Researcher: The target is a DUF982 domain-containing protein from the Rhizobium/Agrobacterium group.

Target sequence: MHPNEIPKPTEIEWQPVMVTFPDGRVHKICGPLEAFEVLSCEPEDKLYLNAKLCCRLAMERKMSADKARLAFIAATLERMLKVV

Starting nanobody, numbered sequentially: QVQLQESGGGLVQPGGSLRLSCAASGLISDITITSWYRQAPGKERELVATTVSSGGLTQYADSVKGRFTISRDNAKNTVSLQMNSLKPEDTAVYYCNLFDFRGGTIDDYWGQGTQVTVSS

Predicted structure:
């Protein structure tokens, strides 16, 4: 029996981002798919929705990975500033 | 819609300094990512400096770290690039970029560019 593994929809990676959320959790985010998934676990937030759209666009190769990474960083920084 | 106007380019000797400025007109959301890119003849456009929020995290290309400083003046709606210790390899057209993803749309605005030439 050959094990068949369906490839993930994206292999896009970016320079890792270390993110500490307000509850103390620390995530190492290596690409737009992982960023999308992490943001999906957070309470609904308009900035997070837009950052997730940027991550999706990067996975569709309609936005550079670098620009989506910057959007992800910006969204997480604004969230942390509002909590502090 | 946002329009960008770059200024401050010119001819300078190696080791000299220039300050680029980018004035934005039009409606801008609460958060923007502002960046400077450059493109030398025959090369791809490259990111030089970026800031990812209102005075938050700032990032530079390795080739310009310690020599270039990006800054913003929210009151004047401008972003600047202070370029010190200029080298001939810094010669390029420099472009201002505003990336606005907080509003109802994803908007990516570019200036027309300003020439920087470093030669003796």
């Amino acid at each position: 029996m050959h094990p068949n593994e369906i490839p993930k929809p994206t292999e896009i990676e970016w320079q890792p981002v270390m993110v500490t959320f307000p509850d103390g959790r620390v995530h190492k985010i290596c690409g737009p798919l992982e960023a999308f998934e992490v943001l999906s676990c957070e309470p609904e937030d308009k900035l997070y929705l837009n950052a997730k759209l940027c991550c999706r666009l990067a996975m569709e190769r309609k936005m550079s990975a670098d620009k989506a990474r910057l959007a992800f960083i910006a969204a997480t920084l604004e969230r942390m500033l509002k909590v502090v | 819609q946002v329009q960008l106007q770059e200024s401050g380019g010119g001819l300078v000797q190696p080791g000299g300094s220039l300050r680029l400025s980018c004035a934005a007109s039009g409606l801008i959301s609460d958060i923007t990512i502002t960046s400077w890119y450059r493109q030398a003849p025959g090369k791809e456009r490259e990111l030089v400096a970026t800031t990812v929020s209102s005075g938050g995290l700032t990032q530079y290309a390795d080739s310009v770290k310690g020599r270039f400083t990006i800054s913003r003046d929210n009151a004047k709606n401008t972003v600047s690039l202070q370029m010190n210790s200029l080298k001939p390899e810094d010669t390029a057209v420099y472009y201002c970029n505003l990336f606005d993803f907080r509003g109802g749309t994803i908007d990516d605005y570019w200036g027309q560019g300003t020439q920087v030439t470093v030669s003796s």

Modeller: Every structure and binding outcome here is a computed prediction, not an assay measurement.

Researcher: What does p.Ile33Met do in the binder's CDR1?

Modeller: Predicted binding is reduced. Ile33 rests against the target's helical Leu70 and Ala74, and with methionine the model cannot place the binder reliably. A compact, branched side chain may suit that spot better.

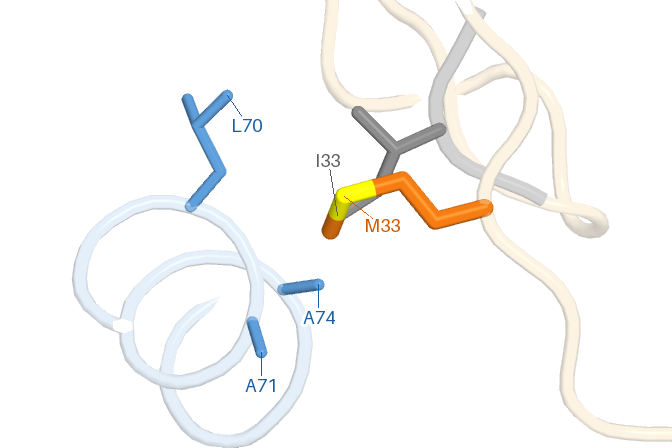
Replacement p.Ile33Met near target Leu70, Ala71 and Ala74, with the old side chain gray, the new orange and target residues blue. Throughout, dashed lines are the polar contacts of just the one model drawn; the discussion ignores those that don't recur across predictions.

Researcher: What about p.Ile33Leu, p.Leu57Tyr, p.Phe99Ser and p.Phe101Val together?

Modeller: This variant is less likely to bind, by the model, and has no dependable pose. In CDR3, Phe99 covers target Cys54, Met63 and Lys67, while Phe101 lies among Leu47, Asn50 and several alanines. Shrinking both may sacrifice nonpolar contact, but no single replacement can be blamed.

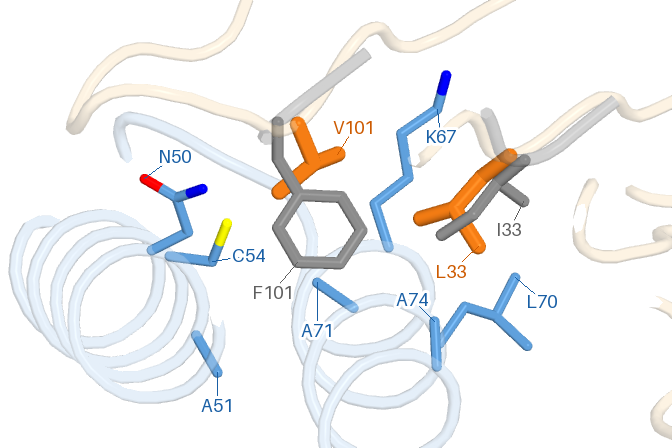
Replacements p.Phe101Val and p.Ile33Leu near target Asn50, Leu70 and Ala74.

Researcher: And p.Phe101Leu with p.Gly104Asp?

Modeller: Predicted binding improves, making this the best design so far. Leu101 fills much the same hydrophobic site, trading target Ala51 for Ala75 and keeping the backbone hydrogen bond to Asn50. Asp104 forms a salt bridge with target Lys46, where glycine had no stable contact. Either could be responsible.

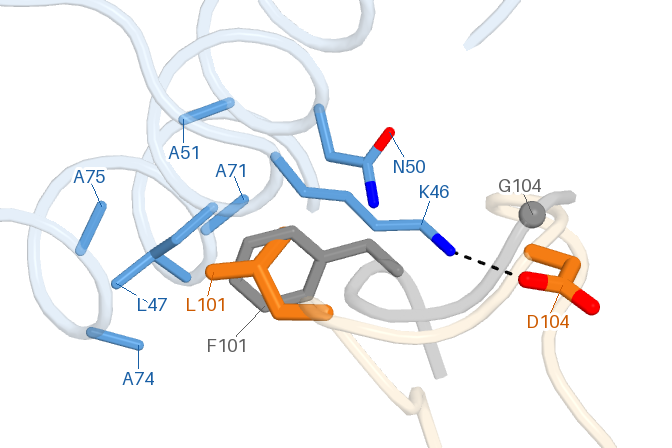
Replacements p.Phe101Leu and p.Gly104Asp near target Lys46, Leu47, Asn50 and Ala75.

Researcher: What does p.Leu57Tyr do alone, in CDR2?

Modeller: It improves predicted binding and is carried forward. Leucine contacts target Ile73; tyrosine keeps that, reaches Leu70 and hydrogen-bonds to Arg69. A ring with a polar tip seems suited to this hydrophobic patch with its charged edge.

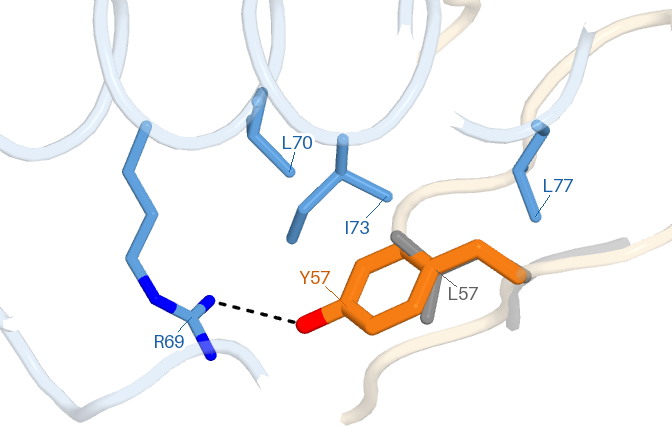
Replacement p.Leu57Tyr near target Arg69, Leu70 and Ile73.

Researcher: How about p.Ile31Tyr, p.Thr50Ile, p.Phe99Tyr and p.Asp104Glu?

Modeller: Predicted binding falls sharply, and no reliable pose emerges. The original residues meet target Leu47, Leu70, Cys54 with Lys67, and Lys46, respectively. Every replacement is larger, so crowding is plausible.

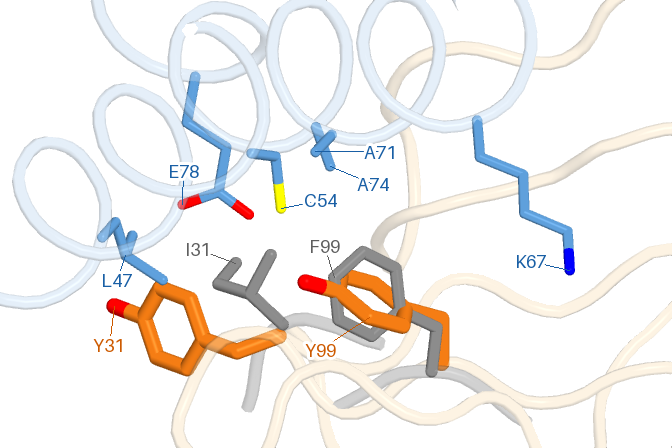
Replacements p.Phe99Tyr and p.Ile31Tyr near target Leu47, Cys54 and Lys67.

Researcher: And p.Ser54Val in CDR2?

Modeller: Predicted binding is essentially unchanged, so serine stays. Both residues only graze target Leu77. Binder Arg102 gains a salt bridge to Glu78, while Tyr57 loses its bond to Arg69.

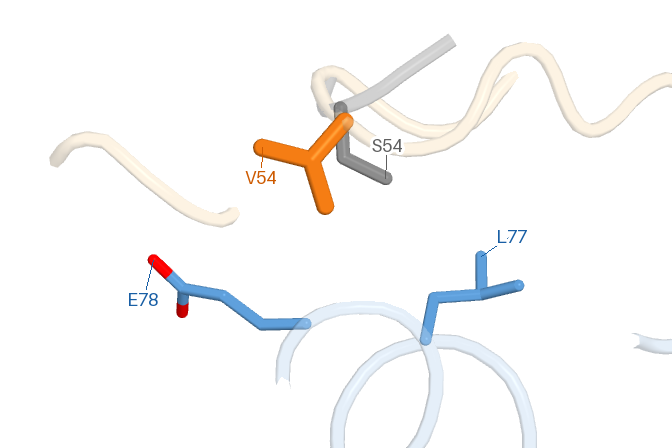
Replacement p.Ser54Val near target Leu77 and Glu78.

Researcher: What happens with p.Ile31Met, p.Tyr57Leu, p.Phe99Asp and p.Leu101Phe?

Modeller: The model finds binding much less likely. The binder shifts, with Asp99 and framework Tyr37 engaging target Lys67. However, Met31 only brushes the target, binder Ile33 leaves Leu70 and Ala74, and Phe101 sits on Asn50 and Cys54, away from the alanines. The new polar contacts apparently do not compensate.

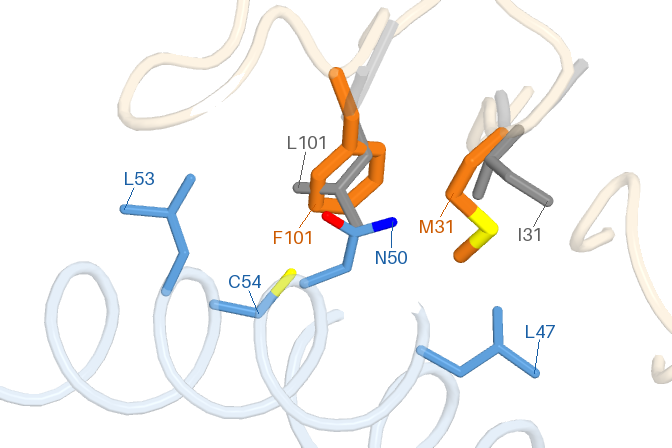
Replacements p.Leu101Phe and p.Ile31Met near target Leu47, Asn50 and Cys54, with the old binder overlaid on the new pose.

Researcher: And p.Phe99Glu by itself?

Modeller: Predicted binding is greatly reduced, with no trustworthy pose. Phe99 lies against target Cys54 and Lys67. Glutamate could in principle pair with the lysine, but in this design the ring's packing seems to matter more.

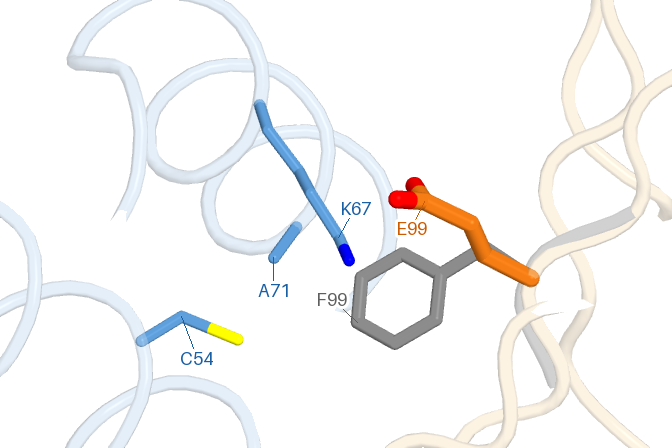
Replacement p.Phe99Glu, overlaid on the earlier pose, near target Cys54, Lys67 and Ala71.

Researcher: What about p.Ser54Gly with p.Asp104Tyr?

Modeller: They reduce predicted binding. Neither new residue holds a contact, the salt bridge to target Lys46 disappears, and binder Leu101 loses Ala74 and Ala75. The missing charge may contribute, though it isn't isolated.

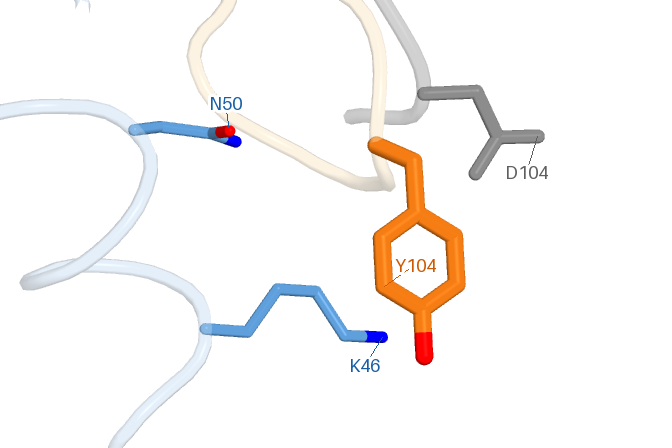
Replacement p.Asp104Tyr near target Lys46 and Asn50.

Researcher: And p.Ile31Thr with p.Asp108Gly?

Modeller: This variant is far less likely to bind, by the model. Thr31 still meets target Leu47, but glycine removes the salt bridge from CDR3's Asp108 to Lys67. That loss is the likelier cause, although both changed together.

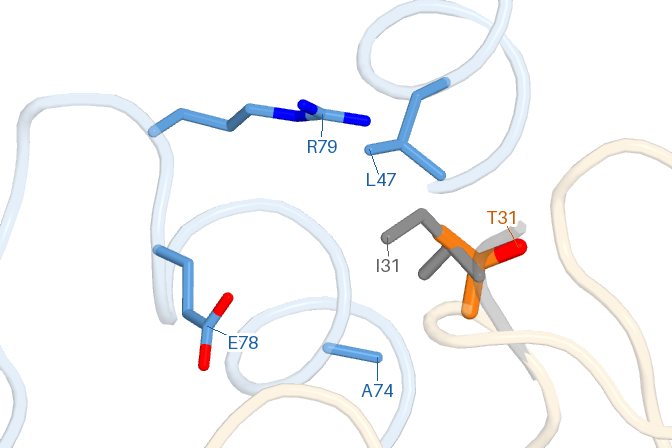
Replacement p.Ile31Thr near target Leu47, Ala74 and Glu78.

Researcher: How do p.Ile31Ser and p.Tyr57Ala fare?

Modeller: Predicted binding is reduced. The pose moves, Ser31 lets go of target Leu47, and Ala57 merely skims Leu77, giving up Arg69, Leu70 and Ile73. These side chains are probably too small to cover the hydrophobic surface.

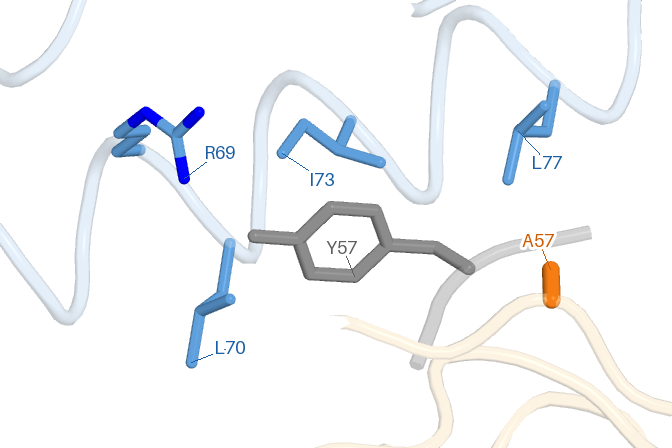
Replacement p.Tyr57Ala near target Arg69, Leu70, Ile73 and Leu77.

Researcher: What about p.Ser54Asp, p.Arg102Gly, p.Asp104Glu and p.Asp108Asn?

Modeller: Predicted binding drops steeply, and the binder's placement is uncertain. In the best design so far, Arg102, Asp104 and Asp108 pair with target Asp45, Lys46 and Lys67. Neutralizing Arg102 and Asp108 while lengthening Asp104 may dismantle that network.

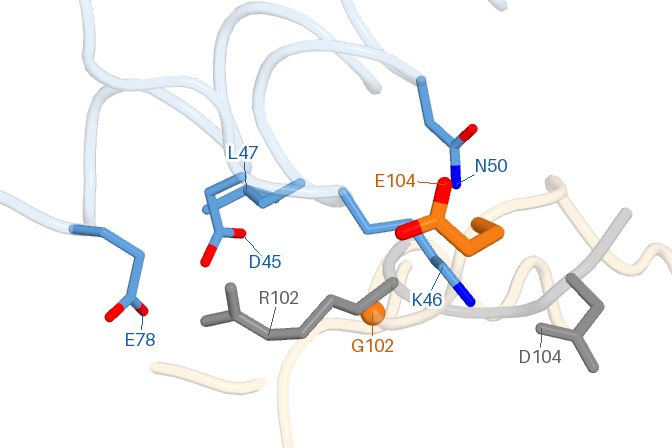
Replacements p.Arg102Gly and p.Asp104Glu, overlaid on the earlier pose, near target Asp45, Lys46 and Leu47.

Researcher: And p.Val52Ile with p.Tyr57Val?

Modeller: Binding is less likely, by the model. Ile52 keeps target Ala74 and exchanges Leu77 for Ile73. Val57 contacts Leu77 instead of Arg69, Leu70 and Ile73, so in this pose it may be a poor substitute for the ring.

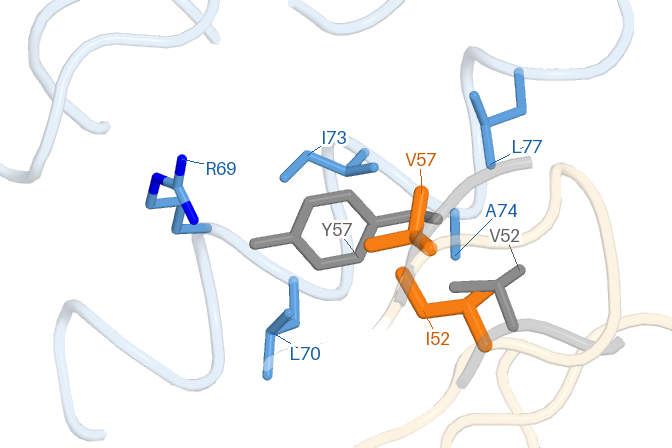
Replacements p.Tyr57Val and p.Val52Ile near target Arg69, Leu70, Ile73 and Leu77.

Researcher: What does p.Thr58Ala do in CDR2?

Modeller: It reduces predicted binding. Neither residue makes a lasting target contact, so direct contacts don't explain it. Binder Val52 and Leu101 lose some packing, hinting at an indirect effect on loop position.

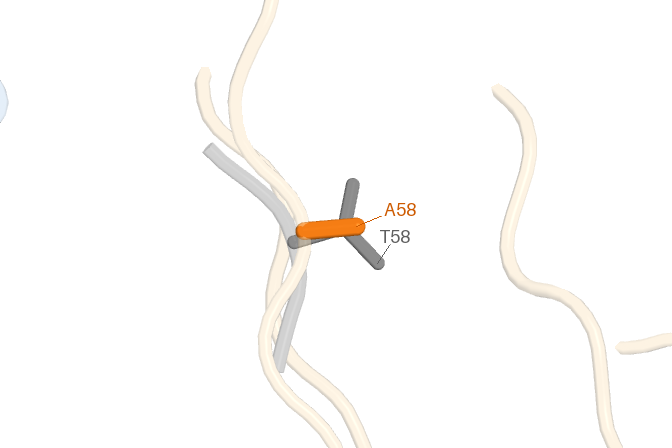
Replacement p.Thr58Ala, with no target residue close enough to draw.

Researcher: What about p.Ile31Met, p.Tyr57Val, p.Phe99Glu and p.Ile106Val?

Modeller: Predicted binding is improved, and this becomes the best design so far. The binder settles into a different pose. Met31 moves from target Leu47 to Asn50 and Ala71, Val57 covers Leu70, Ile73 and Ala74, and Val106 lies on the target's Leu53 and Leu57. Glu99 forms a salt bridge with Lys67, which also hydrogen-bonds to binder Tyr37.

Since p.Phe99Glu alone was strongly unfavorable, its value evidently depends on the accompanying replacements. The earlier Asp99 variant also shifted and paired with Lys67, yet fared poorly, so that pairing is not sufficient.

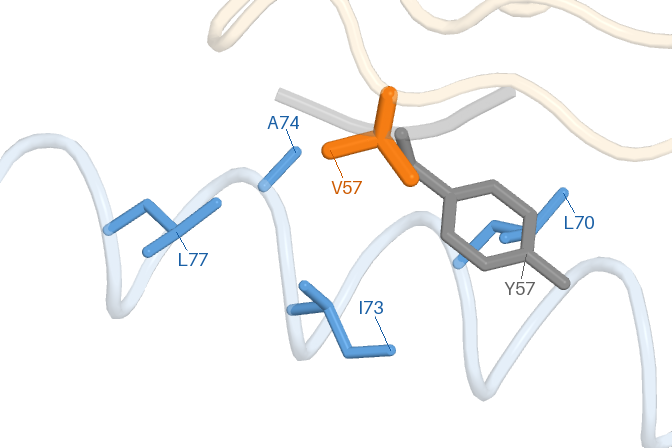
Replacement p.Tyr57Val near target Leu70, Ile73 and Ala74, with the old binder overlaid on the new pose.

Researcher: And p.Ser54Tyr?

Modeller: Predicted binding stays about level, and serine is retained. Tyrosine turns glancing contact into packing against target Leu47, Ala74 and Ala75. Binder Met31 loses Ala71 and Ile33 loses Met63, perhaps offsetting the gain.

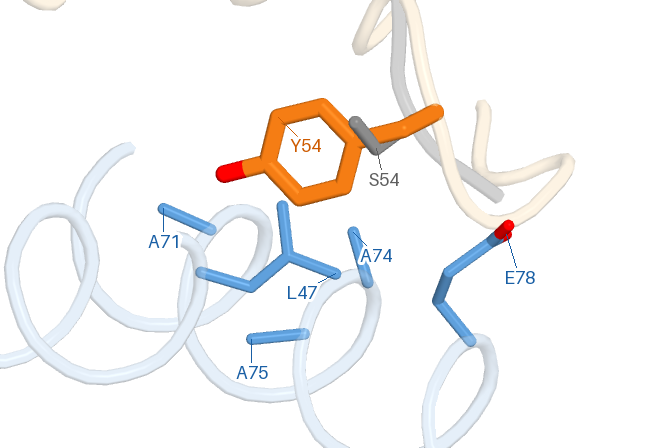
Replacement p.Ser54Tyr near target Leu47, Ala74 and Ala75.

Researcher: How about p.Val52Ile with p.Gly55His?

Modeller: Predicted binding is reduced. Ile52 trades target Leu70 for Ala71. His55 lies against Leu77 and Glu78 but lacks glycine's backbone hydrogen bond to Glu78. This part of CDR2 may have little room for extra bulk.

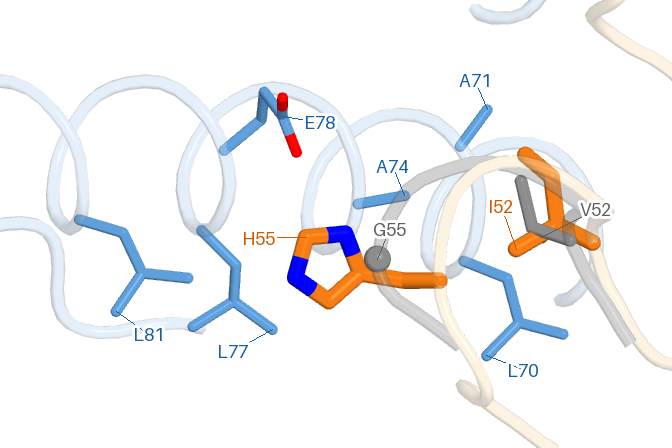
Replacements p.Val52Ile and p.Gly55His near target Leu70, Ala71, Leu77 and Glu78.

Researcher: And p.Ser35Leu with p.Gln59Phe?

Modeller: The model rates binding as far less likely and finds no convincing pose. Binder Ser35 hydrogen-bonds to target Lys67, and Gln59 rests on Leu70. Leucine's side chain cannot make that bond, and either larger residue could crowd the helix.

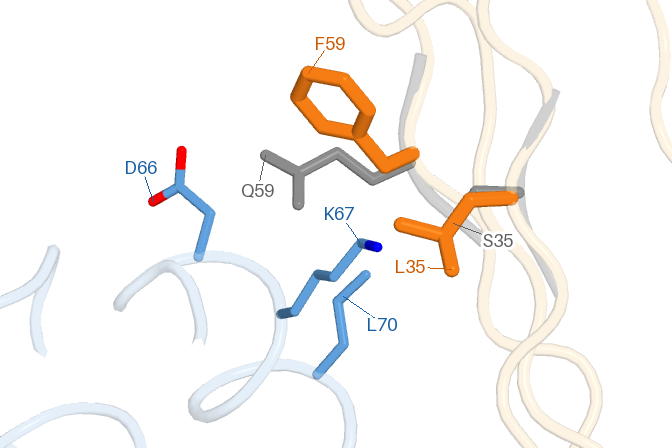
Replacements p.Gln59Phe and p.Ser35Leu, overlaid on the earlier pose, near target Asp66, Lys67 and Leu70.

Researcher: What about p.Asp30Glu with p.Ser54Val?

Modeller: Predicted binding improves, and both are kept. Val54 sits against target Ala74 and Glu78, which serine only grazed, though binder Val57 loses Ile73. In CDR1, Glu30 brushes target Leu47 instead of Lys46. Valine made no difference in the earlier pose and may fit this one better, but Glu30 could also contribute.

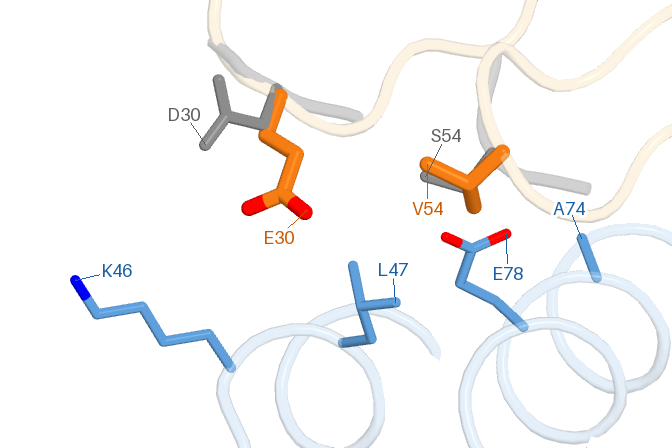
Replacements p.Ser54Val and p.Asp30Glu near target Lys46, Leu47, Ala74 and Glu78.

Researcher: Which design comes out best overall?

Modeller: That one, with a confidently modelled interface and predicted binding greatly improved over the start.

Final sequence: QVQLQESGGGLVQPGGSLRLSCAASGLISEMTITSWYRQAPGKERELVATTVSVGGVTQYADSVKGRFTISRDNAKNTVSLQMNSLKPEDTAVYYCNLEDLRGDTVDDYWGQGTQVTVSS

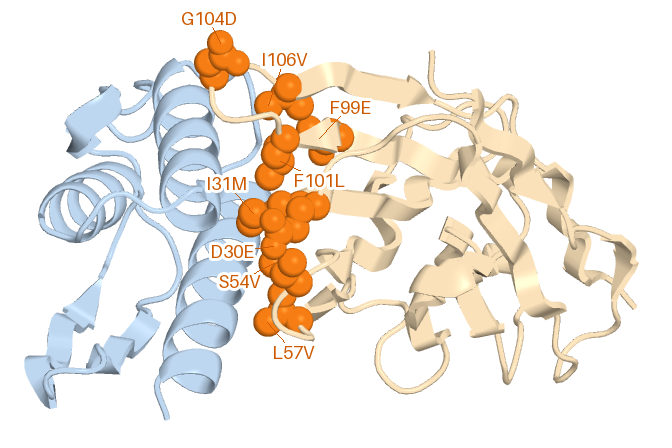
The whole final complex, with the target pale blue, the binder pale orange and side chains that differ from the start as orange spheres.

Researcher: What does this target want from a binder?

Modeller: The predictions favor polar partners for target Lys67, surrounded by hydrophobic packing on the helices. Binder Glu99 supplies the salt bridge, and Ser35, Tyr37 and Asn97 supply hydrogen bonds. Compact valines at binder positions 52, 54 and 57, with Thr50 and Gln59, cover target Leu70 and Ala74.

Binder Met31, Ile33, Leu101 and Val106 provide aliphatic contact with the surface running from target Leu47 through Cys54 to Met63. The binder's Gly55 and Gly103 offer backbone hydrogen bonds to Glu78 and Asn50.

The predictions disfavor removing partners of Lys67, cutting positions 31 and 57 down to serine and alanine, and adding bulk at 35, 52, 55 or 59, though that evidence comes from combined replacements. Above all, they favor side chains matched to the pose: Phe99 and Tyr57 suit the earlier one, while Glu99 and Val57 are favored only as part of the combination that shifts it.